The target is thioredoxin from Gemella.

Target sequence: MREITDKEFFELSKTDSVKVFDFWAPWCGPCRMLAPVLEEVAGEFSNIEFYKVNVDENQEAAGEFGIMSIPTLLIMKNGEVLEEKTGYQPKEALVELLSKF

Starting nanobody, numbered sequentially along the chain: QVQLQESGGGLVQAGGSLRLSCAASERTSSISNMGWFRQGPGKEREFAAAIILSDGFTYYADSVKGRFTISRDNDKNTVYLQMNSLKPDDTAVYYCAAIVITSVDSNGGLKFKTYWGQGTQVTVSS

A model of the two together, with the target as the first chain:
Amino acid sequence: MREITDKEFFELSKTDSVKVFDFWAPWCGPCRMLAPVLEEVAGEFSNIEFYKVNVDENQEAAGEFGIMSIPTLLIMKNGEVLEEKTGYQPKEALVELLSKF
Amino acid sequence: QVQLQESGGGLVQAGGSLRLSCAASERTSSISNMGWFRQGPGKEREFAAAIILSDGFTYYADSVKGRFTISRDNDKNTVYLQMNSLKPDDTAVYYCAAIVITSVDSNGGLKFKTYWGQGTQVTVSS
């Protein structure tokens, strides 16, 4: 999954396709548990783009969207948040969630 | 609820060493990882070092790599931070943190909470 900056996040989140943004940090054990699950899920949704935002290096997006815990997934389209999920989710739960889009 | 007990802070001259320790009250596998954050005068709290308890992977902030080493006691929920080659810029309150699994839902989803110690002051004189 491509790692992006705050600037890229603010530009990509405004586009017309469904995007998933994983707010994470390298020191976060639960974030490391979620990463391989997201890679598998990304392979099942060609219409959805997946990105990572390292909150230690990029603090503006997390602040703007009130991200107070990691991992947090933001699902966005056209500048609007469609869903927000905190914590770890297994593959089947994420596939079910993303199938709505 | 997890309680974290920090010790080992103090005053040291530049180039010196200190060893911090942090004991977690809970001995269960519910602790995902432990680590150290620090807050210098007039600065935001920043990450310093972490260890993943399941496999022993370690992570360090660039500012401390090669100087700090995080480790754990094999049989206890205790972590250590060995701080070598200390600089005045390392002056901070050092906080132990633990990320703990707080719930598991029927679909296998996990929720987490971060617990913080009270902090221990490290002062590095020039």

Every structure and binding outcome described here is computed, not measured.

The first variant, I52->N in the nanobody's CDR2, has much lower predicted affinity than the start. Isoleucine rests against target R32, whereas asparagine only grazes target G29, and the pose shifts. The long hydrocarbon stem of R32 may favor a nonpolar neighbor. The starting design remains the current lead.

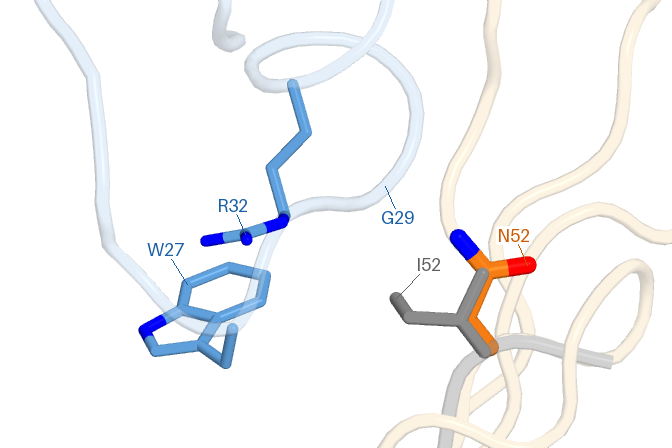
I52->N near target W27, G29 and R32, with the old side chain gray, the new one orange and target residues blue. Only one of the repeated predictions is pictured each time, with dashes for its possible hydrogen bonds; the text goes by what most predictions agree on, which may be fewer bonds.

Pairing F57->L in CDR2 with F112->Y in CDR3 makes binding much less likely, by the model. In the current lead, F57 brushes target R32, and F112 nestles against target P30, G87 and Y88. The variant cannot be placed reliably, so its contacts cannot tell us which mutation matters.

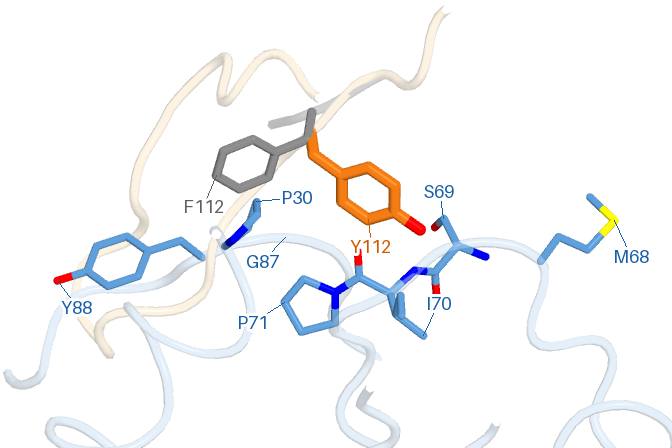
F112->Y, overlaid on the earlier pose, among target residues including P30, G87 and Y88.

With F112->V alone, the nanobody is predicted to bind far more weakly. Valine meets target W27 in place of P30, G87 and Y88. This short, branched side chain probably cannot span the patch that the phenyl ring covers.

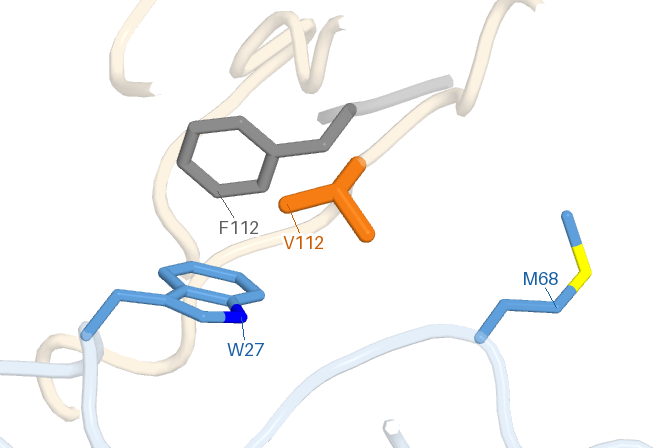
F112->V near target W27 and M68, with the old binder overlaid on the new pose.

F112->M lowers predicted affinity. Methionine keeps target P30 but loses G87 and Y88, while the pose shifts and binder I99 picks up target C28. A flexible hydrophobic chain seems an incomplete substitute for a flat ring.

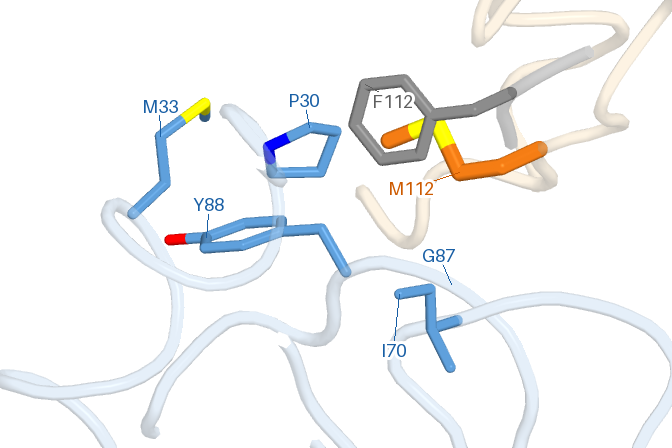
F112->M beside target P30, M33, I70, G87 and Y88.

Next come F57->Y and, in CDR3, N107->Y, which together are predicted to weaken binding. Position 57 trades a faint contact with target R32 for one with P26. Where N107 skims target P90, Y107 lies against G87 and forms a backbone hydrogen bond with Y88. Binder F112 also gains packing and a backbone hydrogen bond with target M68. These added contacts do not explain the loss.

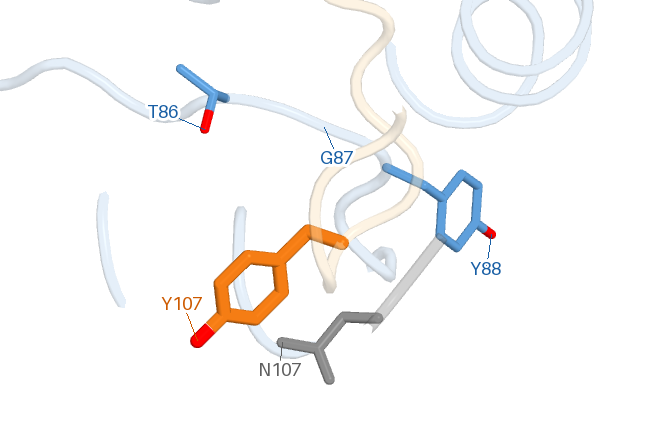
N107->Y near target T86, G87 and Y88, with the old binder overlaid on the new pose.

Combining S32->P in CDR1 with L110->R in CDR3 gives lower predicted affinity. Position 32 still touches target P30, and position 110 keeps its packing and backbone hydrogen bond with target Y88. The pose shifts, and binder I99 reaches target C28. Proline's rigidity or arginine's charge could be costly, but the contacts offer no clear cause.

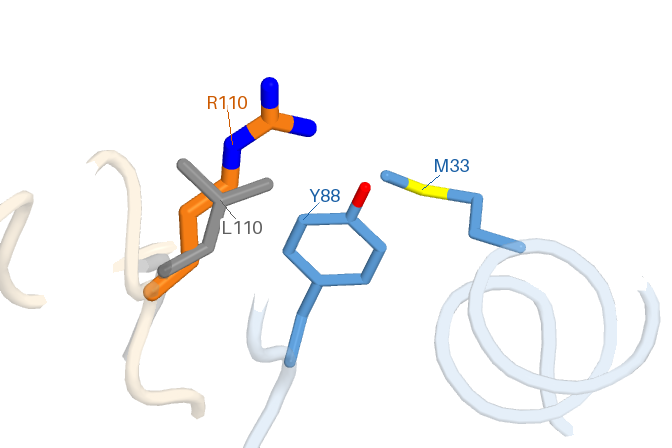
L110->R beside target M33 and Y88.

F57->G leaves the nanobody less likely to bind, by the model. The ring's light touch on target R32 gives way to no consistent contact, and the nanobody adopts a different pose. A side chain here may help support CDR2, which glycine would leave more flexible.

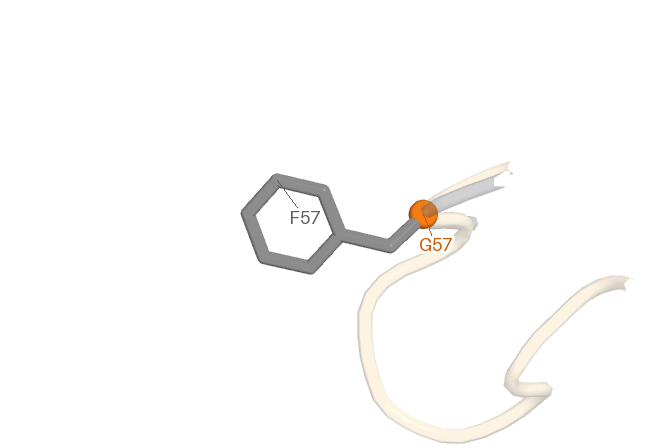
F57->G, with the old binder overlaid on the new pose and no target residue near enough to draw.

After Y59->E in CDR2, predicted affinity is far lower. Tyrosine presses against target P26, while glutamate hardly reaches it. A charged carboxylate is likely a poor partner for proline's nonpolar ring.

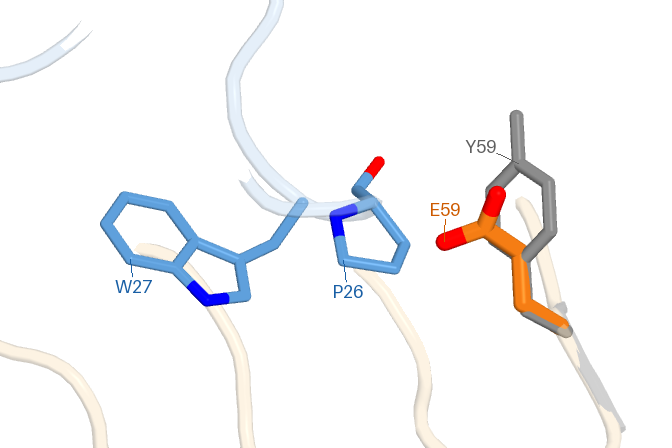
Y59->E near target P26 and W27, with the old binder overlaid on the new pose.

The variant with F57->Y and Y59->V is predicted to bind more tightly, and it replaces the start as the current lead. Y57 settles against target R32, which F57 only brushes, and the smaller V59 preserves nonpolar contact with target P26. The pose shifts, and binder N33 gains packing against target G29. Valine may make room for this adjustment, though neither mutation is tested alone.

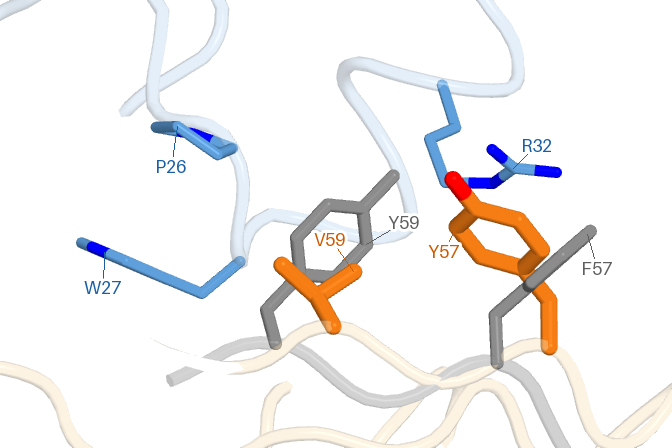
Y59->V and F57->Y with target P26, W27 and R32.

Adding K111->Q in CDR3 raises predicted affinity, so this mutation is carried forward too. Lysine already hydrogen-bonds to target T86, but glutamine bonds to both its side chain and its backbone. An amide can donate and accept hydrogen bonds, which plausibly suits this polar spot on a target strand.

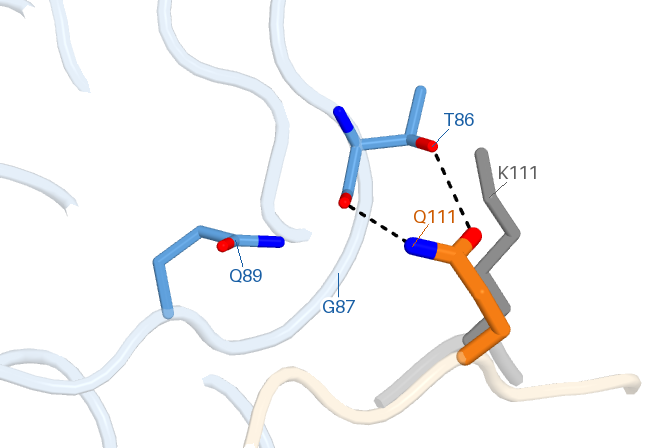
K111->Q beside target T86, G87 and Q89.

N107->W is predicted to bind more weakly than the current lead. Asparagine's glancing contact with target P90 is replaced by tryptophan lying against target A93 and E96. The contacts leave the loss unexplained, but a large ring finding new surface is no guarantee of improvement.

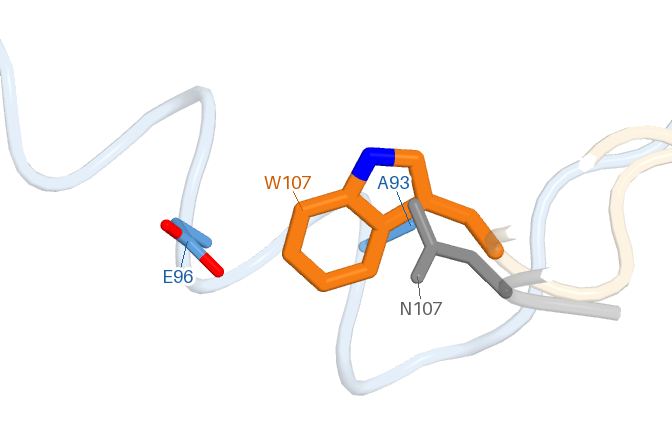
N107->W with target A93 and E96.

The reversion V59->Y, together with N107->Y, makes predicted affinity much lower. Y59 touches target W27 as well as P26, while Y107, like asparagine, merely skims target P90. The result fits a preference for valine at 59 in this background, but Y107 could also be responsible.

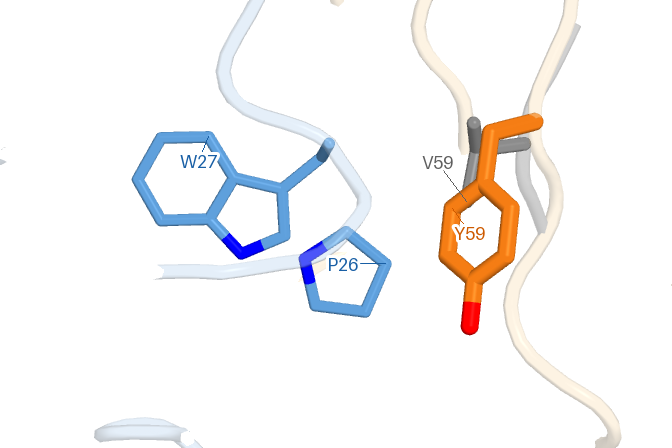
V59->Y beside target P26 and W27.

By the model, L110->W makes binding far less likely. Tryptophan retains leucine's packing and backbone hydrogen bond with target Y88 and also reaches target M33. No lost contact accounts for the drop, although the bulky ring may be hard to accommodate.

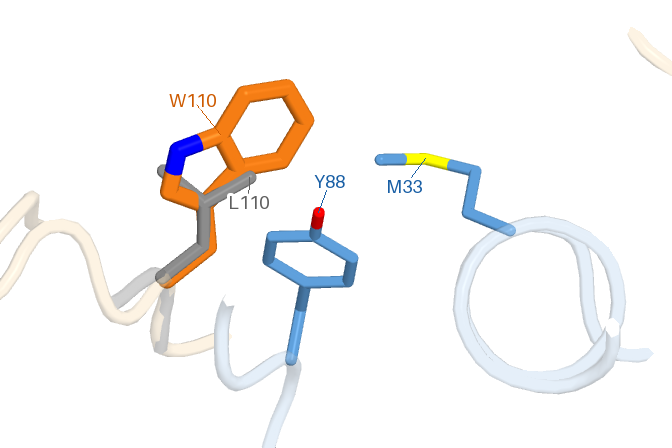
L110->W near target M33 and Y88.

With D55->V in CDR2 and L110->S, predicted binding is much weaker. Valine removes the current lead's salt bridge between D55 and target R32. Serine gives up target Y88 and makes a backbone hydrogen bond with target I70 instead, in a different pose. Two likely anchors disappear together, so their costs cannot be separated.

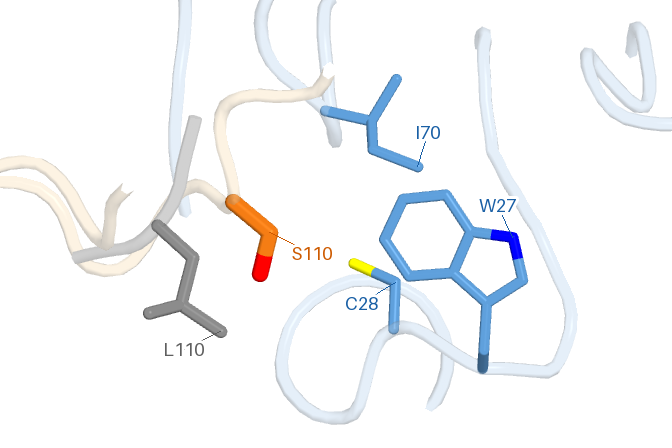
L110->S near target W27, C28 and I70, with the old binder overlaid on the new pose.

Y57->D plus F112->M sharply lowers predicted affinity. D57 replaces packing against target R32 with a salt bridge, but binder D55 loses its own, suggesting that the two acids compete. M112 keeps target P30 and Y88 while losing G87. Elsewhere, binder I99 gains target C28, and binder Q111 loses its hydrogen bonds to target T86.

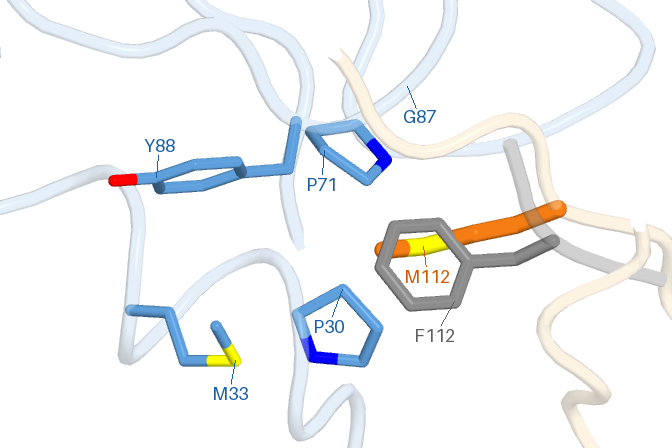
F112->M among target P30, M33, P71, G87 and Y88.

The Q111->D variant is expected to bind more weakly. Glutamine's hydrogen bonds to target T86 vanish, leaving only marginal contact. Aspartate is shorter and its charged side chain cannot donate a hydrogen bond, either of which could explain why it misses a partner that lysine and glutamine both engage.

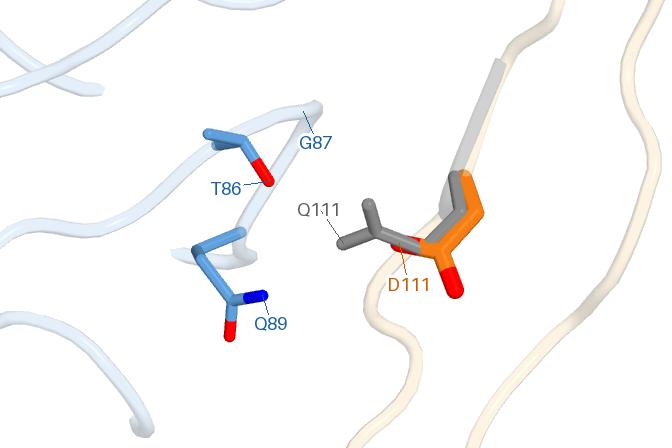
Q111->D beside target T86, G87 and Q89.

With S32->V in CDR1, predicted affinity is higher, and the variant becomes the current lead. Serine contacts target P30, while valine covers both G29 and P30 at the start of a target helix. Its branched hydrocarbon probably matches this small nonpolar surface better than a hydroxyl does.

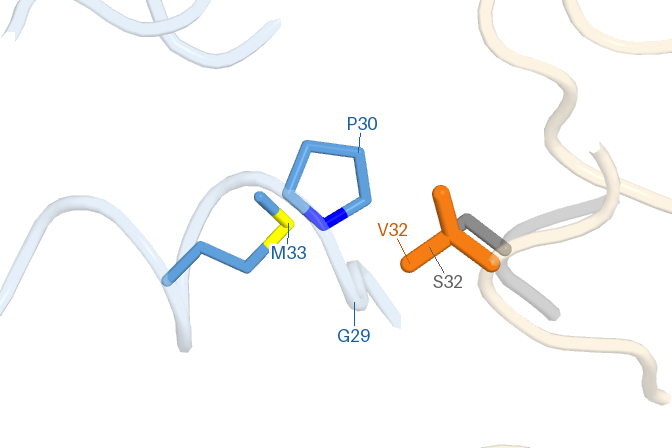
S32->V near target G29, P30 and M33.

The best design overall carries S32->V, F57->Y, Y59->V and K111->Q. It is predicted to bind much more tightly than the start, and its interface is modelled with confidence.

Final sequence: QVQLQESGGGLVQAGGSLRLSCAASERTSSIVNMGWFRQGPGKEREFAAAIILSDGYTVYADSVKGRFTISRDNDKNTVYLQMNSLKPDDTAVYYCAAIVITSVDSNGGLQFKTYWGQGTQVTVSS

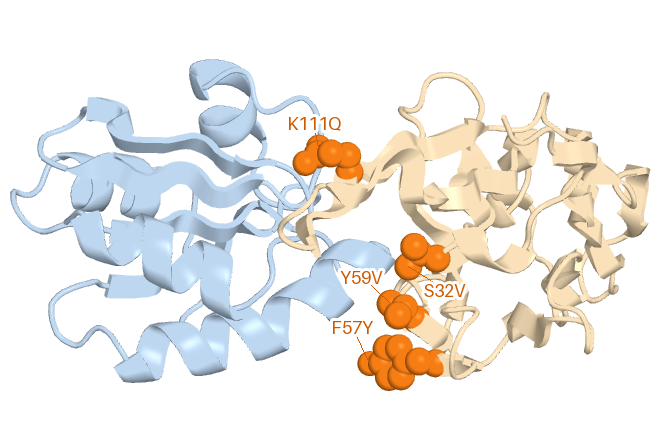
The final complex, with the target pale blue, the binder pale orange and side chains that differ from the start as orange spheres.

The predictions favor a binder that covers target P26, W27, G29 and P30 with nonpolar side chains. Binder F37, F47, A50 and I99 surround W27, valines at 59 and 32 meet the flanking prolines, and N33 hydrogen-bonds to the target backbone. Of these, only 32 and 59 are varied, so the other roles rest on the modelled structure alone. Target R32 appears to want both packing and a countercharge, supplied by binder I52, Y57 and D55. Along target T86 to Y88, the favored binder residues are a medium-sized leucine at 110, a hydrogen-bonding glutamine at 111 and a phenylalanine at 112 that also reaches P30.

The predictions argue against replacing binder L110 or F112, and against asparagine at 52, glycine at 57, acids at 59 or 111, and large aromatics at 107. They favor side chains that fit the existing contact sites, while reaching additional target surface often brings no benefit.